Student: The target is an anti-sigma factor antagonist.

Target sequence: MENVVKWQLLLLSLHPYPTATRDGTGADLSDSMPPRPPPDPPEVPSVLSSPNEDRAVRIVTRRERGALVLAVSGDLDIDSVGPLGQALASAVDDGAGPVVVELSGVGFADSTMVNVLLQGHTALGGRMRLAAPSPFMRRLIDMIGLDSALPVLPSVDDAIDAVLPS

Starting binder: SEIKEALLKALKFIKKNGGNSKDFIDWLIKKFSDDTEIFITVLDVYMYVQYEDNPEIIDEMIEYLEQ

In silico complex, binder last:
């Protein structure tokens, strides 16, 4: 029952209007529109004793044996994937050559990260490899079969070997 | 809508192919790599289907979308 509600909410987010009125005929488009000011958030539920810095996205760039290595860490979603997309776009624009994306520090990723990786791979002419996936990334890669479209190797050295000309 | 049609195509593909992830990702890339919104949305739904391990959910989604 919970699962049915969750995917219905996902699908509803694809429709700009509730289906309670006739489809395409919403006679009253009060439009409603000016968004209310957000309610005052009385809570700062972040009485956190532990740091959250592990979730912050960090990208460390280096060159190694002629490849550009992007070491990615943190939790990547639509709000935090931008720096990775920018790093890949810069690599394409600069003609940086083959790219290795090292994923050992990625604690979470969603479909937006997958999309950014695949777009970067295409823009690099197929010269991207994924390396050293974290346990989370390994499960995600296996779940969606990503390695059939974007080669994944167990280490950065292996990934560089796979993407460089011999 | 284009997204609704894409989701129906994807769900029917998953059902026909028994959930083989490599076939699905190759299909998704071929069909929608140029449309980020459709690609992300379809992939989100696919990940949800794979995570739930519920054989009836695909049929329920198809029925919902075909209304």
């Amino acid at each position: 029952m919970e699962n049915v509600v969750k995917w219905q909410l996902l699908l509803l987010s694809l429709h700009p209007y509730p289906t309670a009125t006739r489809d395409g005929t919403g006679a009253d488009l009060s439009d409603s529109m000016p968004p209310r000011p957000p309610p005052d958030p009385p809570e700062v539920p972040s009485v956190l004793s532990s740091p959250n810095e592990d979730r912050a996205v960090r990208i460390v760039t280096r060159r190694e044996r002629g490849a550009l290595v992007l070491a990615v860490s943190g939790d990547l979603d639509i709000d935090s994937v931008g720096p990775l997309g920018q790093a890949l776009a810069s690599a394409v624009d600069d003609g940086a050559g083959p790219v290795v994306v090292e994923l050992s520090g990625v604690g979470f990723a969603d479909s937006t990260m997958v999309n950014v990786l695949l777009q970067g791979h295409t823009a690099l002419g197929g010269r991207m490899r994924l390396a050293a996936p974290s346990p989370f990334m390994r499960r995600l890669i296996d779940m969606i079969g990503l390695d059939s479209a974007l080669p994944v190797l167990p280490s950065v050295d292996d990934a560089i070997d796979a993407v460089l000309p011999s | 809508s284009e997204i609704k049609e894409a989701l129906l195509k994807a769900l029917k593909f998953i059902k026909k192919n028994g959930g083989n992830s490599k076939d699905f990702i190759d299909w998704l890339i071929k069909k929608f790599s140029d449309d980020t919104e459709i690609f992300i949305t379809v992939l989100d739904v696919y990940m949800y289907v794979q995570y739930e391990d519920n054989p009836e959910i695909i049929d329920e989604m198809i029925e919902y979308l075909e209304q």

Tutor: All structures and effects on binding here are a prediction model's plausible guesses, not measurements.

Student: The first step is D26P/T41A. The binder's D26, in helix 2, hydrogen-bonds to target S148, and its T41, in helix 3, rests against target L14. What happens?

Tutor: The pair is predicted to improve binding and becomes the current lead. P26 only grazes S148 and A41 has no steady partner, but the binder shifts: its K22 gains a backbone hydrogen bond to S148, and its I25 meets target L118 and A149. Proline may stiffen the start of helix 2, though this step cannot separate the edits.

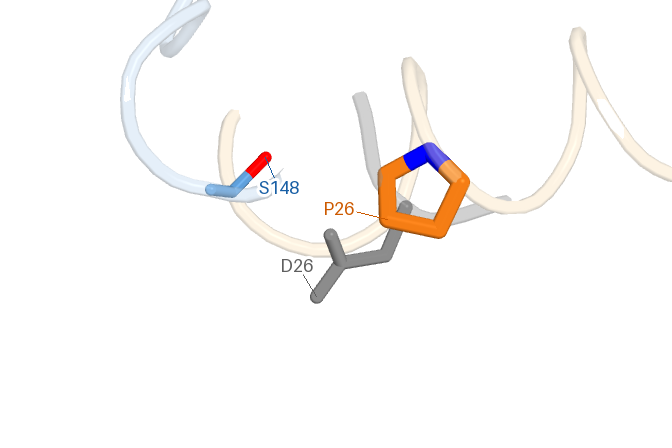
D26P beside target S148, with the old side chain gray, the new one orange and target residues blue. In every panel, a dashed line is a polar contact in that particular model; the text goes by what most predictions agree on, which may be fewer bonds.

Student: What about D44F? D44, in helix 3, hydrogen-bonds to target S111.

Tutor: That is a large predicted loss, and the binder no longer has a reliable placement. Phenylalanine cannot accept the serine's hydrogen bond, and its ring probably crowds the site.

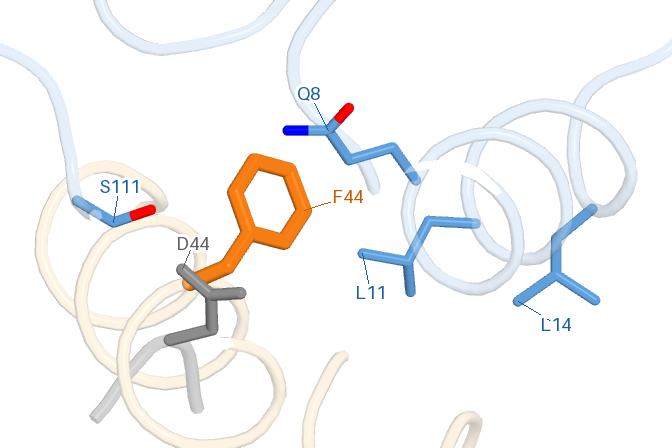
D44F with target Q8, L11, L14 and S111.

Student: Next is I29R/Y48F. I29, in helix 2, brushes target L118 and A149, while Y48, in helix 3, just reaches target L10.

Tutor: Together they are predicted to destabilize the complex severely. No convincing arrangement emerges. A charge beside nonpolar residues could be responsible, as could the missing tyrosine hydroxyl.

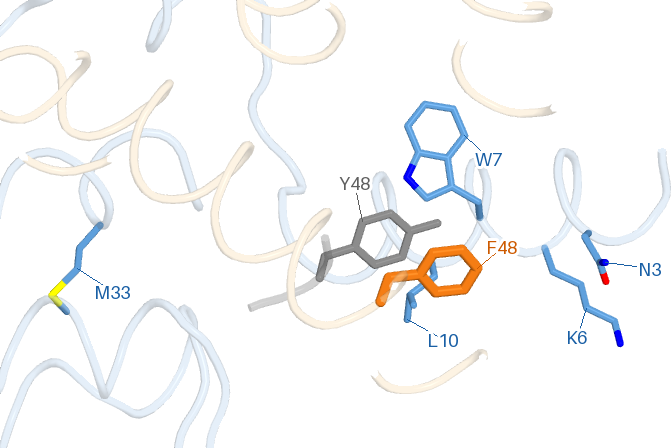
Y48F with target K6, W7 and L10.

Student: And S21V/Y46R? Loop residue S21 skims target D142 through G145 and S148. Y46, in helix 3, lies against target I144 and hydrogen-bonds to its backbone.

Tutor: This is predicted to impair binding greatly, leaving the binder's position uncertain. A flexible, charged arginine seems a poor substitute for a ring lying on isoleucine, although the valine may contribute.

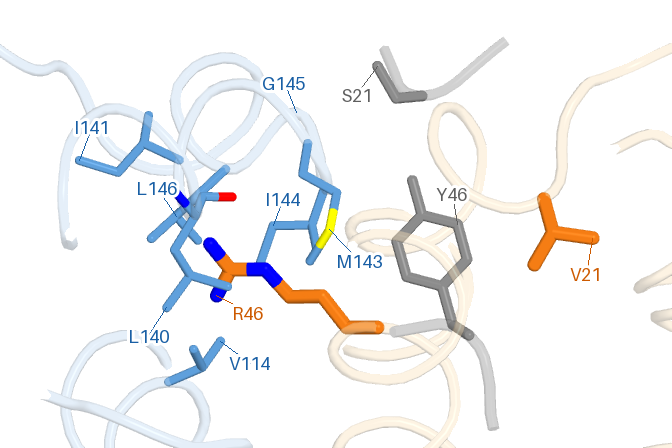
Y46R and S21V, laid onto the earlier design's pose, near target M143, I144 and G145.

Student: F39Y/E52L alters helix 3, where F39 sits against target N115 and L118 and E52 has no lasting contact. How does it fare?

Tutor: It is predicted to be very damaging. Y39 keeps the same partners, but the binder moves and its Q50 leaves target M143. The added hydroxyl may be awkward beside leucine, or losing the glutamate may matter; the contacts do not settle it.

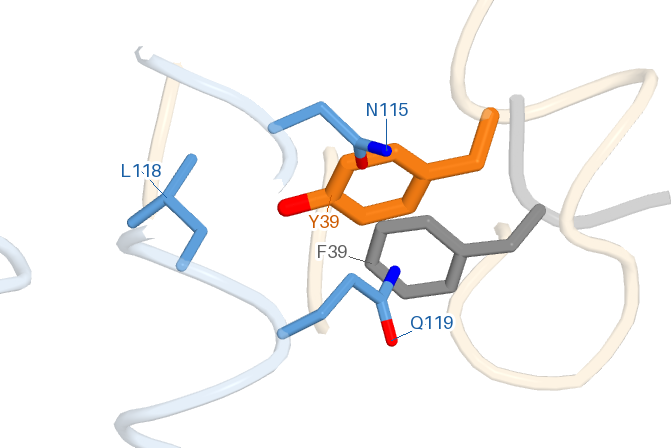
F39Y with target N115, L118 and Q119.

Student: Then comes I3M/L65R. I3, in helix 1, has no regular partner, and L65, in helix 4, leans on target W7.

Tutor: The pair is predicted to be tolerated, with no clear change, so the current lead stays. M3 remains unengaged, while the repositioned binder forms salt bridges from R65 to target D75 and from E60 to target R139. These may merely offset the lost tryptophan contact, since exposed charges are already well served by water.

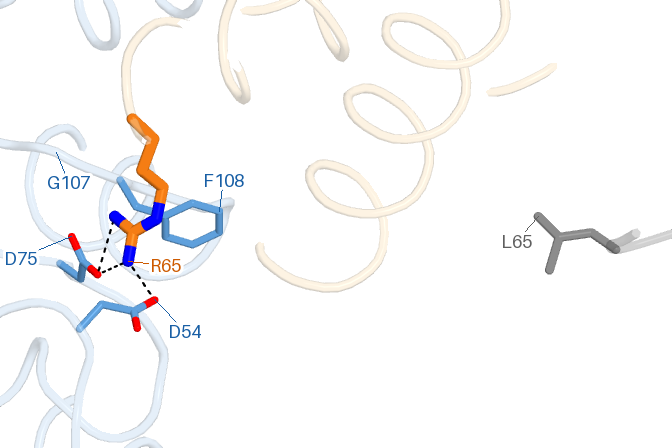
L65R, with the old binder laid onto the new pose, near target D54, D75 and F108.

Student: What does Y46F do alone? Y46 has its ring on target I144 and a hydrogen bond to that residue's backbone.

Tutor: It is predicted to diminish binding sharply. The binder shifts, and F46 only brushes target M143. Since only the hydroxyl is removed, its hydrogen bond probably helps seat the ring.

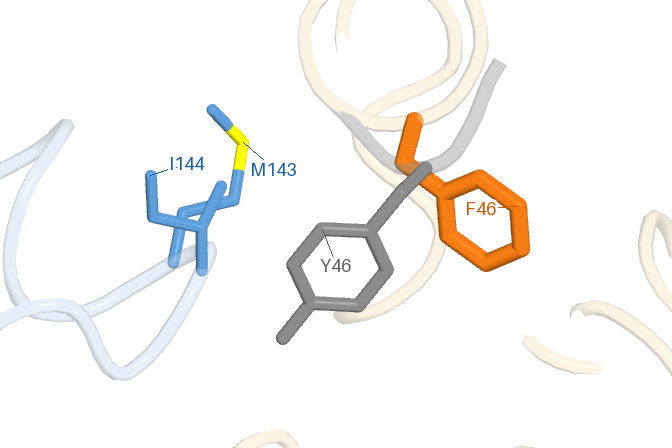
Y46F with target M143 and I144.

Student: How about S1R/I25V? S1, at the binder's tip, has no consistent contact; I25, in helix 2, nestles against target L118 and A149.

Tutor: A predicted loss. R1 finds no partner and V25 keeps both, but binder M47 loses target D110. The shorter valine may fill the nonpolar patch less well, though the arginine cannot be excluded.

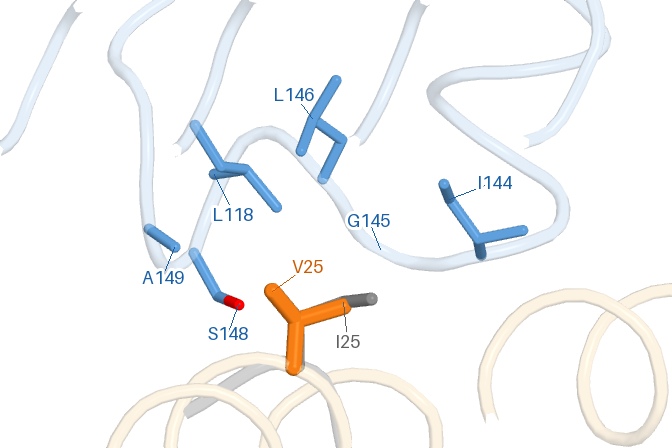
I25V with target L118, I144, L146 and A149.

Student: And Y51F, where helix 3 meets target M143?

Tutor: This edit is predicted to impair binding. The pose changes, and F51 holds no steady contact. That suggests a polar tip is useful here and a ring alone is insufficient.

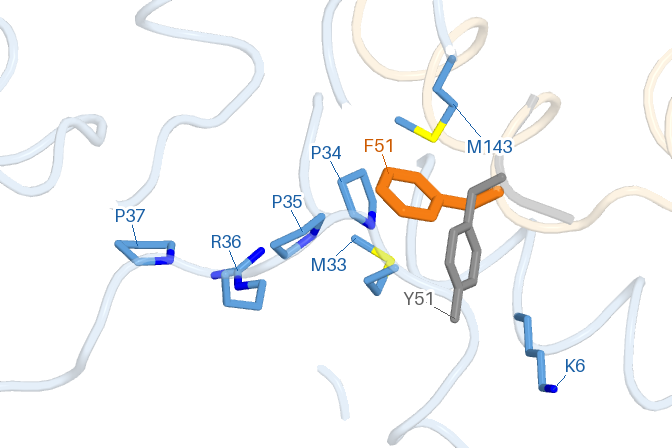
Y51F with target K6, R36, P37 and M143.

Student: A41S changes a helix 3 residue with no stable partner in the current lead. Does it matter?

Tutor: Predicted binding is essentially unchanged, and alanine stays. S41 also lacks a partner, although a shift lets binder T36 hydrogen-bond to target Q119. Either small side chain seems to fit.

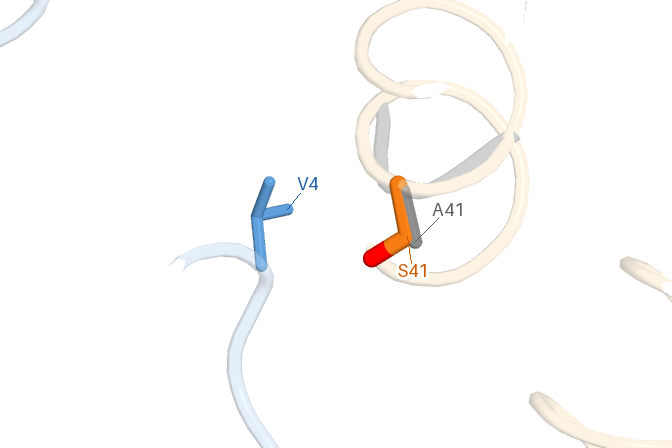
A41S, with the old binder laid onto the new pose, and target V4.

Student: P26D restores the original aspartate in helix 2, where proline lightly touches target S148. What follows?

Tutor: The reversal is predicted to destabilize the complex. D26 grazes S148 without recovering its hydrogen bond, and binder M47 slips off target D110. This isolates a benefit of proline, plausibly through backbone shape.

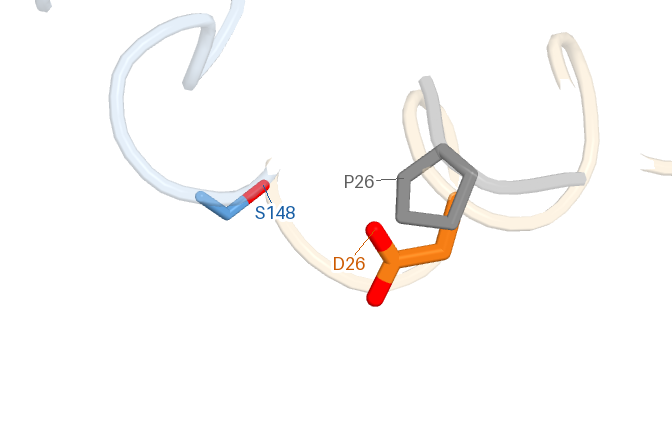
P26D beside target S148.

Student: Now T36S/Y51Q, at opposite ends of helix 3. T36 skims target N115, and Y51 rests on target M143.

Tutor: This is predicted to boost binding, and both edits enter the current lead. S36 hydrogen-bonds to target N115 and Q119, while Q51 stays on M143. The binder resettles, bringing its I25 onto target I144 but losing the hydrogen bond from its Y46. Glutamine fits the idea of a polar tip at 51, yet either edit could supply the gain.

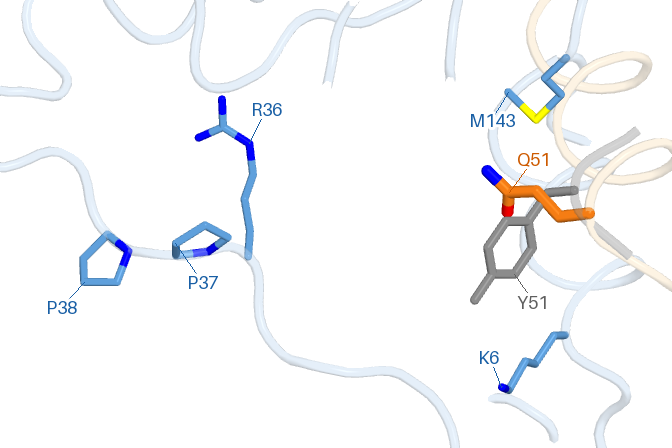
Y51Q with target K6, R36, P37 and M143.

Student: What of I40Q? I40, in helix 3, presses against target S111, T112 and N115.

Tutor: It is predicted to stabilize the complex and joins the current lead. Q40 lies along N115 and hydrogen-bonds to it and S111. Binder Y46 regains its bond to the target I144 backbone, while binder S36 loses its bond to N115. An amide probably suits this polar patch by satisfying groups that isoleucine only covers.

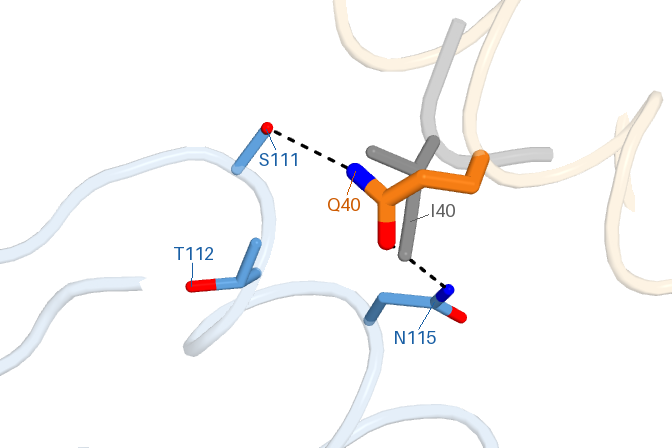
I40Q with target S111, T112 and N115.

Student: Next is K4R/I25M. K4, in helix 1, touches target H15, and I25 now sits among target L118, I144, L146 and A149.

Tutor: The predicted loss is large. R4 has no lasting contact, and M25 retains only L118 and L146. Isoleucine's branched shape may fit this patch better, but the lost histidine contact could also count.

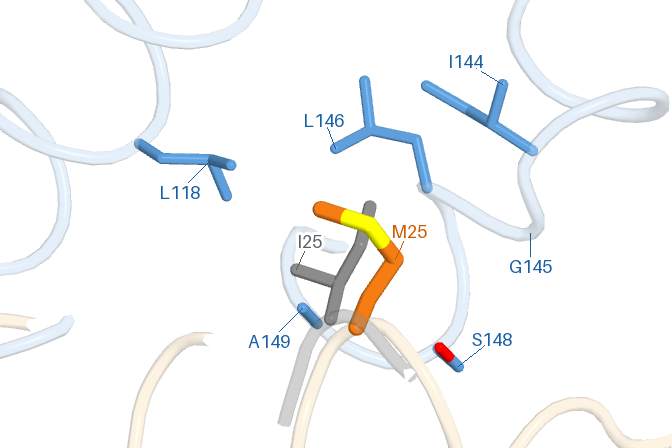
I25M with target L118, I144, L146 and A149.

Student: And S21P, in the loop before helix 2? The serine just reaches target I144.

Tutor: It is predicted to be tolerated, without enough change to be kept. P21 sits more fully against I144, but that extra contact apparently adds little.

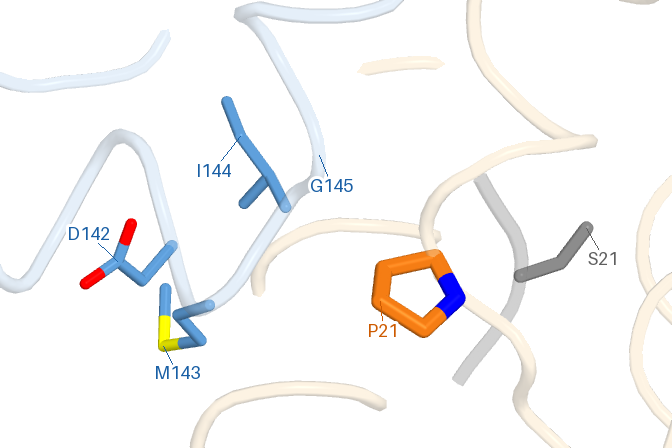
S21P with target D142, M143, I144 and G145.

Student: F39M replaces the helix 3 ring lying on target N115 and L118. What is the result?

Tutor: The edit is predicted to be about neutral, so F39 stays. M39 keeps L118 but not N115, and binder I25 and M47 lose target I144. A nonpolar side chain reaching the leucine seems sufficient, even without a ring.

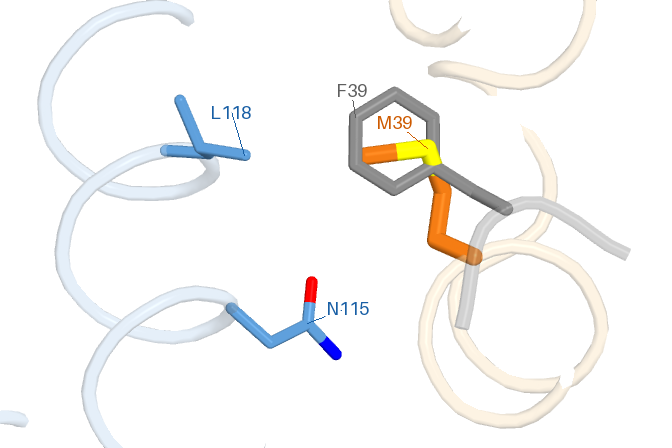
F39M with target N115 and L118.

Student: What about I25P/D44Y? I25 occupies the nonpolar patch around target L118 and L146, and D44 hydrogen-bonds to target S111.

Tutor: The combination is predicted to be highly damaging, with no dependable pose. Proline may distort helix 2 and underfill the patch, while tyrosine, like phenylalanine earlier, is probably too bulky at 44. Either might suffice.

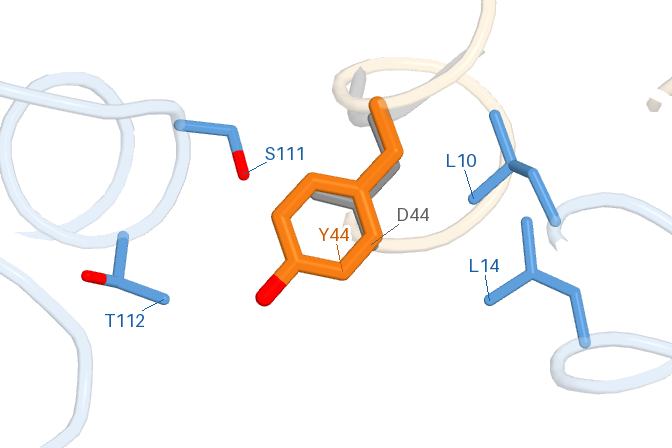
D44Y, laid onto the earlier design's pose, near target L10, L14, S111 and T112.

Student: Which design comes out best overall?

Tutor: The one carrying D26P/T36S/I40Q/T41A/Y51Q, a large predicted gain over the start, with a confidently modelled interface.

Final binder: SEIKEALLKALKFIKKNGGNSKDFIPWLIKKFSDDSEIFQAVLDVYMYVQQEDNPEIIDEMIEYLEQ

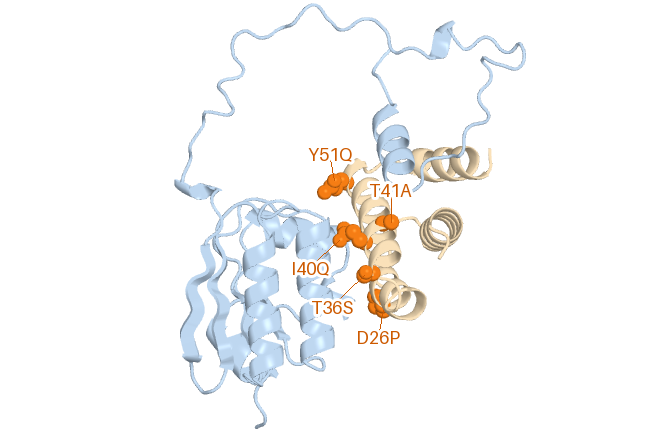
The whole final complex, with the target pale blue, the binder pale orange and side chains that differ from the start as orange spheres.

Student: So what does this target want from a binder?

Tutor: The predictions favor a helix 3 that combines well-placed hydrogen bonds with nonpolar contact. On the binder, that means an amide at 40 for target S111 and N115, a compact acceptor at 44 for S111, and tyrosine at 46 for the target I144 backbone. Phenylalanine or methionine at 39 covers target L118, binder L43 and M47 cover target V114, and a polar-tipped residue at 51 lies on target M143.

In helix 2, they favor isoleucine at 25 for the target's nonpolar patch, followed by proline. Binder Y48, I57, M61 and Y64 gather around target W7 in the final model, though none is tested alone.

The predictions argue against a bulky ring at 44 and phenylalanine at 46 or 51. Replacing I25, or placing arginine at 29 or 46 or tyrosine at 39, also looks risky, though that evidence comes from paired edits. Extra contacts around binder positions 21 and 65 bring no clear predicted gain, so matching the chemistry along helices 2 and 3 comes first.